# Fitting an antibody to a charged and aromatic protein surface

A site that mixes charged side chains, aromatic rings and exposed backbone poses a chemical problem: a binder must cover the nonpolar surface while replacing the hydrogen bonds that polar groups made with water. Here that site belonged to a DUF5753 domain-containing protein from Bradyrhizobium, and the binder was an antibody Fv. All structures and binding effects were computed, so they are plausible estimates rather than measurements.

Target sequence: MIIECFGGGIVRLGEPLDFRRFKLVLHADAAPGTEAWPGITLLDDRDALVSIDLVPTLAGRPDDAGWDQRYAEMVDKAREHGWIDAERHAIRAHVERMS

Starting antibody: VH: QVQLQQSGPRLVRPSQTLSLTCAISGDSISSSNVAWSWIRQSPSRGLEWLGRTILLTKWKNDYAVSVKSRITVNPDTSRNQFTLQLNSVTPEDTALYYCARERYRPNSFATYVDYWGQGTLVTVSS VL: QSALTQPASVSGSPGQSITISCTGTSSDVRWADYVSWYQQHPDKAPKVLLYEATKRPSGVSSRFSGSKSGNTASLTISGLQAEDQADYHCSSNDDNDLIVFGGGTKLTVL

Predicted structure:
């Protein structure tokens, strides 16, 4: 799934049924030096922390049955892979920029 | 350049343990974003993924359901190699065995095989 | 257990294009985003041609391309050469992120 950041502090959930990957995308109108996205901390140009609790609240979350359970299972796999910042209750994601 | 060099016996008796070793050069067994796996090939079943060992937050093993009760894949960090042990073999385990490196992309759980060993034909027979 | 179906054989003439299919049985067609393709010459280990359906590793000829549509991933070989005569295997990841292979396809160049 993709955490999509747009200008104006807007965050959406893309590819919400793909539980095999987790990344953050900064769209062309996003200005990370001058704006913030609630529940997201940009660590540097390559990495961000995304609140585990933010993701189920995002626009683009489907009404698909069992989504919450599959998301919880994805978070458990992410923990095994060392992608969880336990102190901040967040998933570490690579940042990709769209032009 | 990564190379995977296999060794081990080519003839195993029924009910015994099949054991193979894969030596790694040009990479470390402890490298991030890779896993170390065993795959076999037979005329009747084609390519069959057997299992892997991977260093995540700790060493983790994943095994195919078909062999899960009989298989062990062990890393040896001091020798930069990994092993296959398959217990209680039958003639159905006769196959060409490959060791392999799987690659993970950043923030992806999915893998593909980017390097293969030379293959070891193992015959299970009396 | 293989969940991926390939044709047992395909053939083509030098200079032609051929396509090898890899068809899944999952209702969730996103498995096709994670298809890899391997070439295997006789008595040799497989070699990766494509990963993530369409991506080509460095050193692999641009004559090899991948696509996907619905529950089918495809390998296309353009400008067919005698050296392309080999076995071709598809793979993807199952619901537990473990590798599964297709049955393989024998390509004959006539």
């Amino acid at each position: 799934m993709i955490i999509e950041c747009f200008g104006g502090g807007i965050v959406r959930l893309g590819e919400p049924l793909d539980f095999r990957r987790f990344k953050l995308v900064l769209h062309a109108d996003a200005a990370p030096g001058t704006e913030a996205w609630p529940g997201i901390t940009l660590l540097d140009d390559r990495d961000a922390l995304v609140s585990i609790d933010l993701v189920p609240t995002l626009a683009g979350r489907p009404d698909d049955a069992g989504w919450d359970q599959r998301y919880a299972e994805m978070v458990d796999k992410a923990r095994e892979h060392g992608w969880i910042d336990a102190e901040r209750h967040a998933i570490r994601a690579h940042v990709e920029r769209m032009s | 350049q990564v190379q995977l060099q296999q060794s081990g016996p080519r003839l195993v008796r029924p009910s015994q343990t099949l054991s193979l070793t894969c030596a790694i050069s040009g990479d470390s067994i402890s490298s991030s974003n890779v896993a170390w796996s065993w795959i076999r090939q037979s005329p009747s079943r084609g390519l069959e993924w057997l299992g892997r060992t991977i260093l995540l937050t700790k060493w983790k093993n994943d095994y195919a359901v078909s062999v899960k009760s009989r298989i062990t894949v062990n890393p040896d960090t001091s020798r930069n190699q990994f092993t296959l042990q398959l217990n209680s073999v039958t003639p159905e385990d006769t196959a060409l065995y490959y060791c392999a490196r799987e690659r993970y992309r950043p923030n992806s759980f999915a893998t593909y095989v980017d390097y293969w060993g030379q293959g070891t034909l193992v015959t299970v027979s009396s | 257990q293989s969940a991926l179906t390939q044709p047992a054989s395909v053939s083509g003439s030098p200079g032609q294009s051929i396509t090898i299919s890899c068809t899944g049985t999952s209702s969730d067609v996103r498995w096709a985003d994670y298809v890899s393709w391997y070439q295997q010459h006789p008595d040799k280990a497989p070699k990766v041609l494509l990963y993530e359906a369409t991506k080509r590793p460095s050193g692999v000829s641009s004559r090899f391309s991948g696509s996907k549509s619905g529950n089918t991933a495809s390998l296309t070989i353009s400008g067919l050469q005698a050296e392309d005569q080999a076995d071709y295997h598809c793979s993807s990841n199952d619901d537990n992120d473990l590798i599964v292979f297709g049955g393989g396809t024998k390509l004959t160049v006539l």

Numbering ran sequentially along each chain, without a standard antibody scheme. At the start, heavy-chain CDR-H3 lay among the target's loops, strands and helical residues, CDR-H2 met target Glu80 and His81, and the light chain gathered around target Asp18, Arg20 and Lys77. Each step was compared with the parent sequence, the best design up to that point.

## 1. Heavy-chain Y104L / light-chain R30V

This pair was predicted to strengthen binding and was carried forward. Heavy-chain Leu104 touched target His81, as tyrosine had. In CDR-L1, valine gave up arginine's contacts with target Leu17 but stayed against Asp18. Nearby, light-chain Asp28 gained a salt bridge to target Arg20, and light-chain Tyr34 a hydrogen bond to target Arg21. These gains may have outweighed contacts lost by heavy-chain Asn107, but neither substitution could be credited alone.

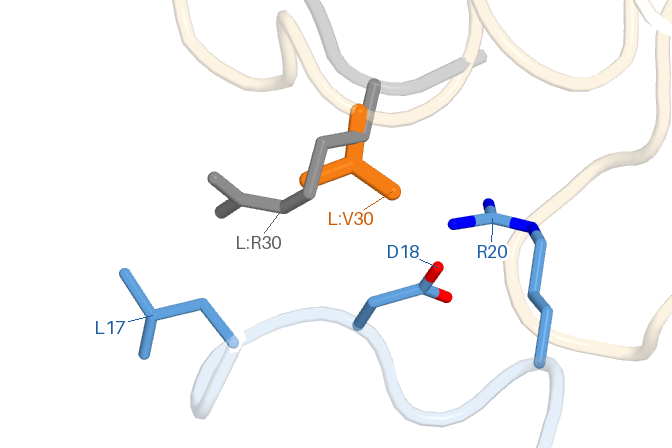
Light-chain R30V near target Leu17, Asp18 and Arg20, with the old side chain gray, the new one orange and target residues blue. Throughout, dashed lines are the polar contacts of just the one model drawn; the discussion ignores those that don't recur across predictions.

## 2. Heavy-chain P106M / light-chain D95N

Predicted binding was essentially unchanged, and the parent sequence stayed. In CDR-H3, proline had only grazed target Trp83, whereas methionine rested against target His94. Light-chain position 95 made marginal contact with target Arg20 whether charged or neutral, suggesting that its charge mattered little here.

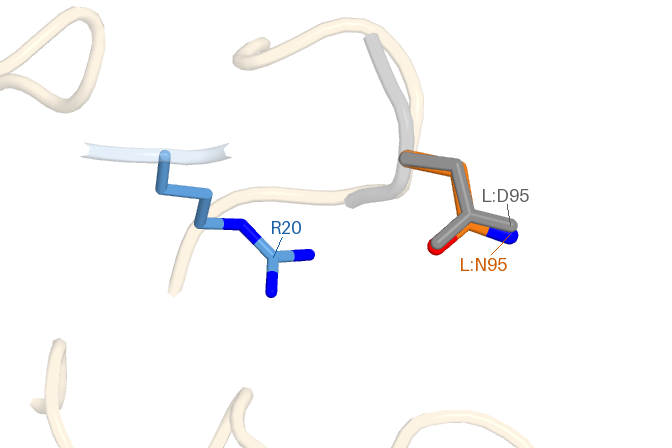
Light-chain D95N beside target Arg20.

## 3. Heavy-chain N107T

This substitution left predicted binding about the same and was not kept. Threonine preserved the backbone hydrogen bond to target Phe22, added packing against Phe22, Trp83 and Ile91, and bonded to the Arg92 backbone. However, heavy-chain Thr57 and Lys60 lost polar contacts with target Glu80, as did heavy-chain Ser108 with target Arg20. Gains and losses may have cancelled.

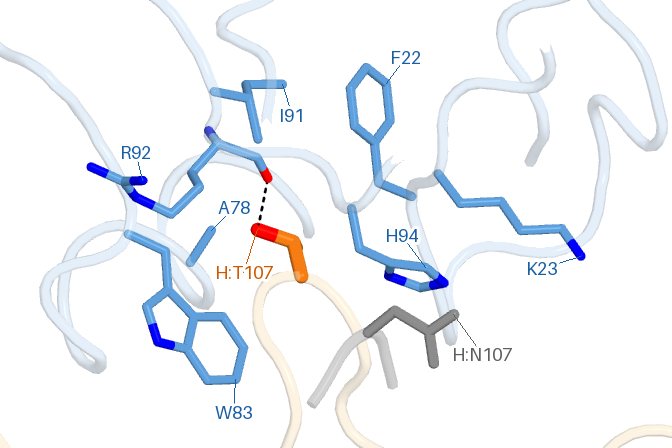
Heavy-chain N107T among target Phe22, Trp83, Ile91 and Arg92.

## 4. Light-chain N93F

Phenylalanine at this CDR-L3 position was predicted to strengthen binding, and it entered the parent sequence. A backbone hydrogen bond to target Arg20 gave way to packing against that residue, plausibly a good trade because aromatic rings suit arginine's flat, charged group. Heavy-chain Asn107 also gained contact with target Ala93 and hydrogen bonds to the backbone of Arg92 and His94.

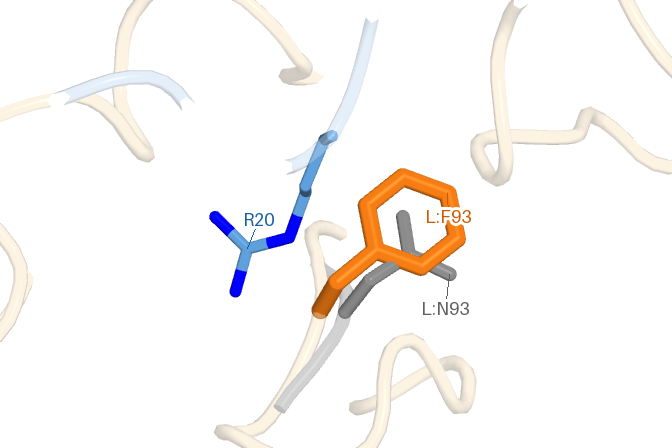
Light-chain N93F beside target Arg20.

## 5. Heavy-chain L56I / light-chain D94N

Together these were predicted to weaken binding and were set aside. In CDR-H2, leucine had covered target Glu80 and His81, but isoleucine reached only His81, and heavy-chain Thr57 and Lys60 lost contacts with Glu80. Light-chain Asn94 kept the backbone bond to target Arg20. The losses pointed toward isoleucine's different branching, although the removed light-chain charge could also have mattered.

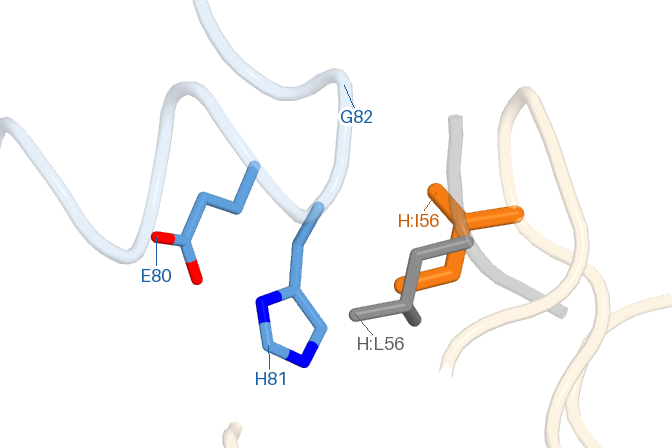
Heavy-chain L56I near target Glu80, His81 and Gly82.

## 6. Heavy-chain S108V

Valine was predicted to weaken binding, so serine remained. Both touched target Arg21, but only serine hydrogen-bonded to the Arg20 backbone. CDR-L3 also lost contacts with target Arg20 and Lys77. This CDR-H3 position apparently favored a small hydroxyl-bearing side chain over a branched hydrocarbon.

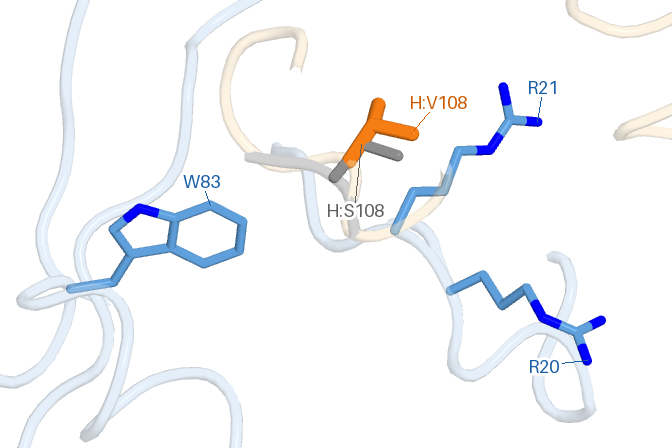
Heavy-chain S108V near target Arg20, Arg21 and Trp83.

## 7. Heavy-chain N107T

On this parent sequence, threonine was predicted to strengthen binding and was adopted. Asparagine's hydrogen bond to the target Arg92 backbone was exchanged for an additional bond to the Phe22 backbone, while that to His94 remained. Packing spread from target Ala93 to Trp83, Arg92 and His94, consistent with threonine offering both a hydroxyl and a methyl group.

Only light-chain N93F distinguished this parent from that of step 3, so a substitution's value could depend on the other chain.

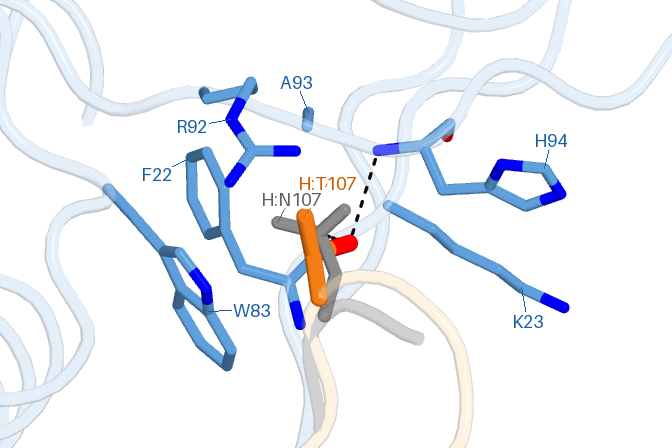
Heavy-chain N107T among target Phe22, Trp83, Arg92, Ala93 and His94.

## 8. Heavy-chain P106E/T107N

The pair was predicted to weaken binding and was dropped. Heavy-chain Glu106 still touched target His94 but brought a negative charge near target Asp47. Restoring asparagine surrendered threonine's broader packing. Both charge repulsion and the reversal of step 7 probably contributed.

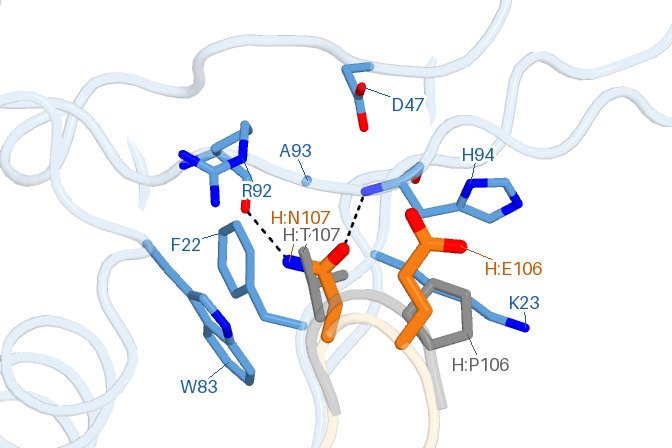
Heavy-chain P106E/T107N near target Phe22, Asp47, Trp83 and His94.

## 9. Heavy-chain L56H/F109I

These substitutions were predicted to weaken binding greatly, and the parent sequence stood. Heavy-chain Phe109 had occupied a pocket formed by target Arg20, Met74, Lys77, Ala78, His81 and Trp83. The smaller isoleucine no longer reached Met74, Lys77 or Ala78. Heavy-chain His56 added a hydrogen bond to target His81, but its neighbor Thr57 lost its bonds to target Glu80. An underfilled pocket was a likely cause, though inseparable from the CDR-H2 change.

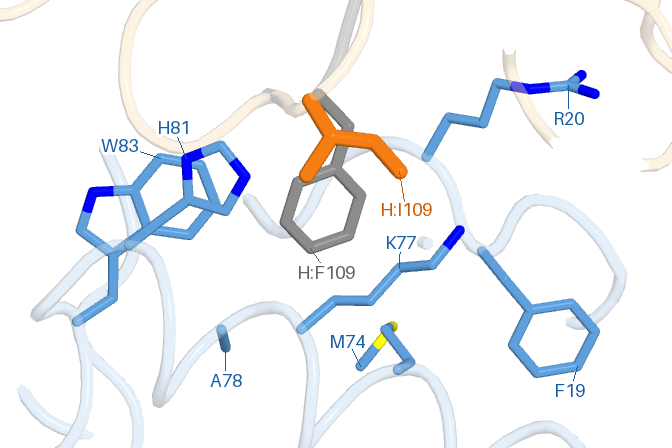
Heavy-chain F109I among target Met74, Lys77, Ala78, His81 and Trp83.

## 10. Light-chain D28T

No appreciable change in binding was predicted, and aspartate stayed. By now it only brushed target Arg20, and threonine made no lasting contact. Light-chain Asp33 gained a salt bridge to target Arg21 without evident benefit. The substituted position seemed peripheral.

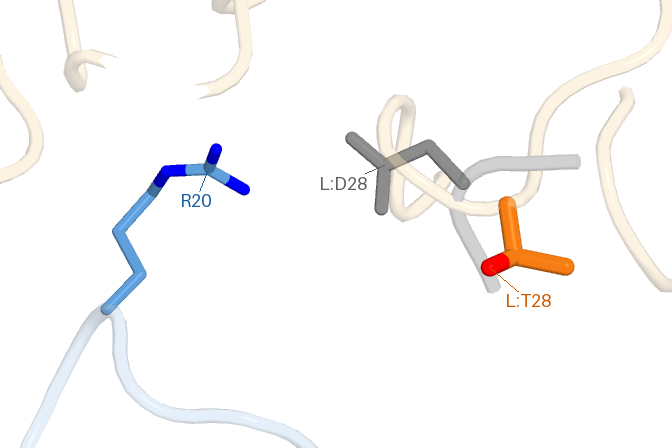
Light-chain D28T near target Arg20.

## 11. Heavy-chain L56V/S108A

Shortening both side chains was predicted to weaken binding sharply, so neither change was kept. Valine still touched target Glu80 and His81. Alanine stayed against target Arg21 but lacked a hydroxyl for the Arg20 backbone, and heavy-chain Thr107 and Ala110 lost some packing. This echoed step 6, although valine's share of the cost was unknown.

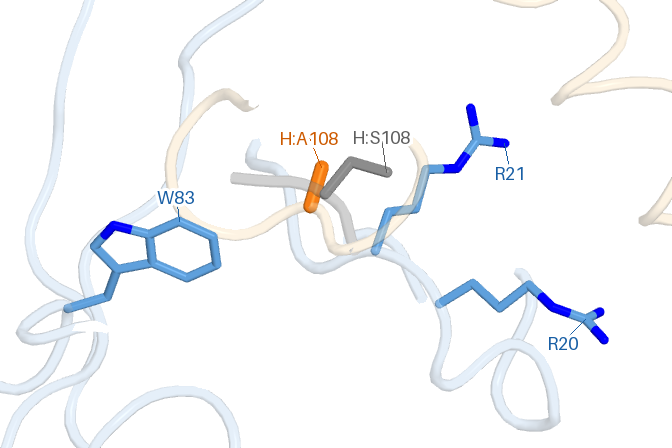
Heavy-chain S108A near target Arg20, Arg21 and Trp83.

## 12. Heavy-chain P106S

Serine was predicted to weaken binding and was rejected. It met target His94 as proline had, but heavy-chain Thr107 lost its packing there, and light-chain Asn96 lost its backbone bond to target Lys77. Proline's nonpolar ring may have supported the neighboring contacts better than a small polar group could.

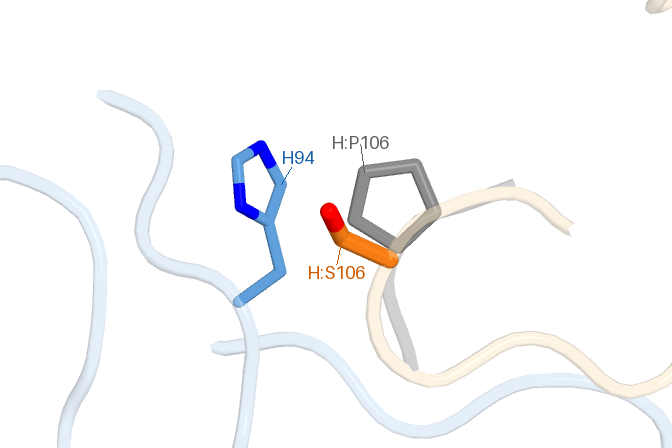
Heavy-chain P106S beside target His94.

## 13. Heavy-chain F109W

The larger ring was predicted to weaken binding, leaving phenylalanine in place. Tryptophan retained the pocket contacts, reached target Phe19 and Arg21, and hydrogen-bonded to His81, while light-chain Asn96 lost its bond to target Lys77. These contacts did not readily explain the result; crowding was one possibility.

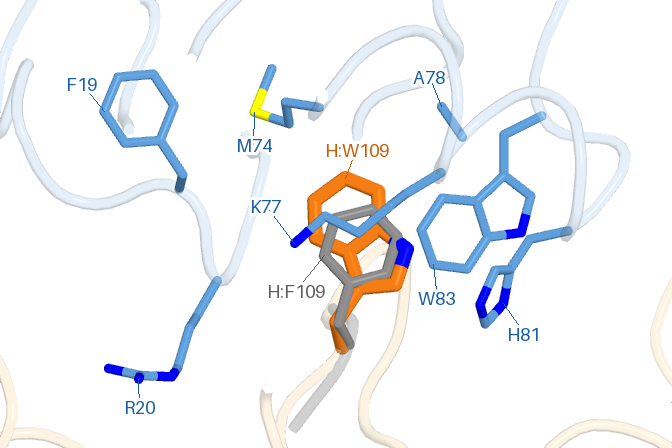
Heavy-chain F109W among target Phe19, Arg20, Met74, Lys77, His81 and Trp83.

## 14. Heavy-chain L56W/T107D

This combination was predicted to weaken binding severely and was discarded. Aspartate kept the backbone pairing with target Phe22 and touched Lys23, but lost threonine's contacts with Trp83, Arg92, Ala93 and His94. A carboxylate is costly to bury and cannot donate hydrogen bonds as a hydroxyl does. Tryptophan may also have contributed: it covered target Glu80 and His81, yet heavy-chain Thr57 lost its bonds to Glu80.

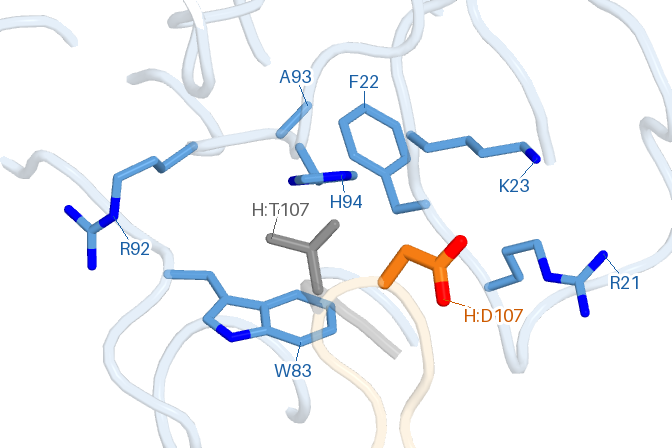
Heavy-chain T107D near target Phe22, Lys23, Trp83 and His94.

## 15. Heavy-chain P106A

Weaker binding was predicted for alanine, so proline was retained. Contact with target His94 persisted, but heavy-chain Ala110 lost target Arg20 and light-chain Asn96 lost its bond to target Lys77. Since methionine had been tolerated in step 2, albeit in a pair and on an earlier parent, nonpolar bulk may have mattered as well as rigidity.

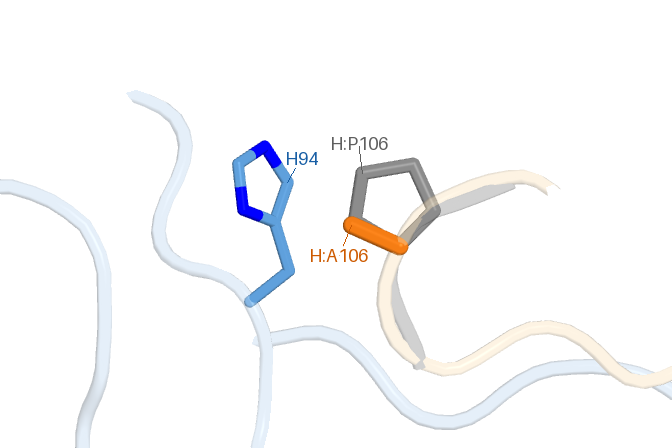
Heavy-chain P106A beside target His94.

## 16. Light-chain Y34W

This CDR-L1 substitution was predicted to weaken binding and was not adopted. Like tyrosine, tryptophan lay against target Asp18, Arg20 and Arg21 and bonded to Asp18, but the hydrogen bond to Arg21 disappeared. Tyrosine's hydroxyl can both donate and accept, whereas the indole NH only donates, which may explain the preference. Heavy-chain Ser108 and Ala110 also lost packing against the target arginines.

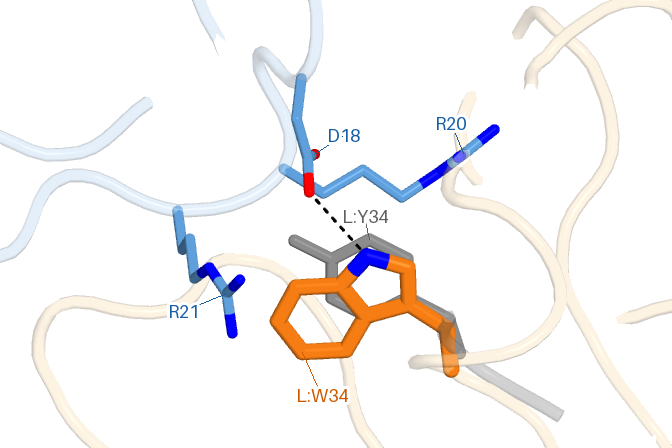
Light-chain Y34W near target Asp18, Arg20 and Arg21.

## 17. Heavy-chain F109E / light-chain D94Y

Binding was predicted to weaken greatly, and both substitutions were dropped. Glutamate formed salt bridges with target Arg20 and Lys77 but abandoned Met74, Ala78, His81 and Trp83. Light-chain position 94 lost its backbone bond to target Arg20, and light-chain Asp97 its salt bridge to the same residue. The new charge pairs apparently could not repay the combined losses.

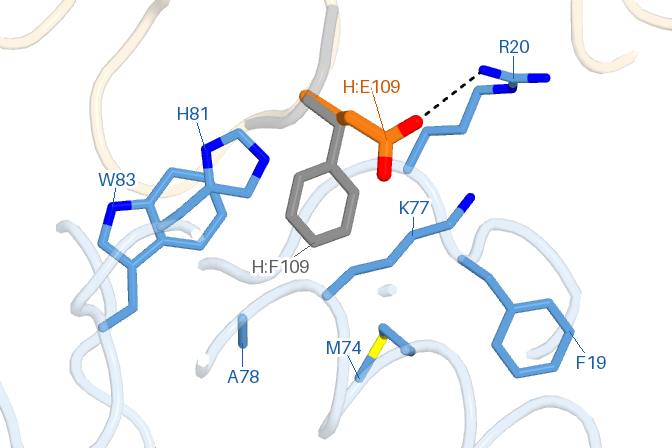
Heavy-chain F109E among target Arg20, Met74, Lys77 and Trp83.

## 18. Heavy-chain T107N / light-chain Y34D

The pair was predicted to weaken binding, and the parent sequence remained. Asparagine kept only the backbone pairing with target Phe22 and contact with His94. Aspartate replaced tyrosine's packing and hydrogen bonds with salt bridges to target Arg20 and Arg21. Because undoing step 7 was itself unfavorable, aspartate's own effect remained uncertain.

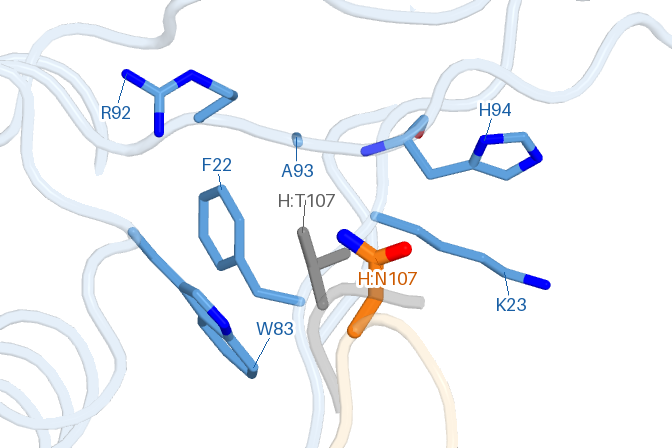
Heavy-chain T107N near target Phe22, Trp83, Arg92, Ala93 and His94.

## What this target wanted from a binder

The best design came from step 7 and carried heavy-chain Y104L/N107T and light-chain R30V/N93F. It was predicted to bind far more strongly than the start.

Final antibody: VH: QVQLQQSGPRLVRPSQTLSLTCAISGDSISSSNVAWSWIRQSPSRGLEWLGRTILLTKWKNDYAVSVKSRITVNPDTSRNQFTLQLNSVTPEDTALYYCARERLRPTSFATYVDYWGQGTLVTVSS VL: QSALTQPASVSGSPGQSITISCTGTSSDVVWADYVSWYQQHPDKAPKVLLYEATKRPSGVSSRFSGSKSGNTASLTISGLQAEDQADYHCSSFDDNDLIVFGGGTKLTVL

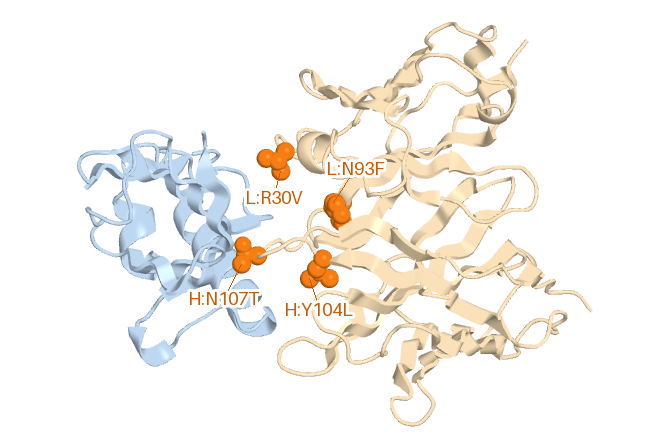
The final complex, with the target pale blue, the binder pale orange and side chains that differ from the start as orange spheres.

The predictions favored an interface centered on heavy-chain CDR-H3. Phe109 filled the pocket beside target Met74 and Trp83, Thr107 and Ser108 offered small hydroxyl-bearing side chains to exposed target backbone, and Pro106 supplied nonpolar contact with target His94. In CDR-H2, heavy-chain Leu56 was the safest choice beside target Glu80, although its replacements were tested only in pairs. On the light chain, the predictions favored aromatic Tyr34 and Phe93 around target Arg20, with light-chain Asp97 pairing with target Arg20 and Lys77.

They argued against enlarging heavy-chain Phe109, shrinking Pro106, removing the Ser108 hydroxyl or exchanging light-chain Tyr34 for tryptophan. Paired substitutions also cautioned against a smaller residue at heavy-chain position 109 and acids at 106, 107 or 109. Even near the target's positive charges, the predictions favored close fit and backbone hydrogen bonds over extra salt bridges.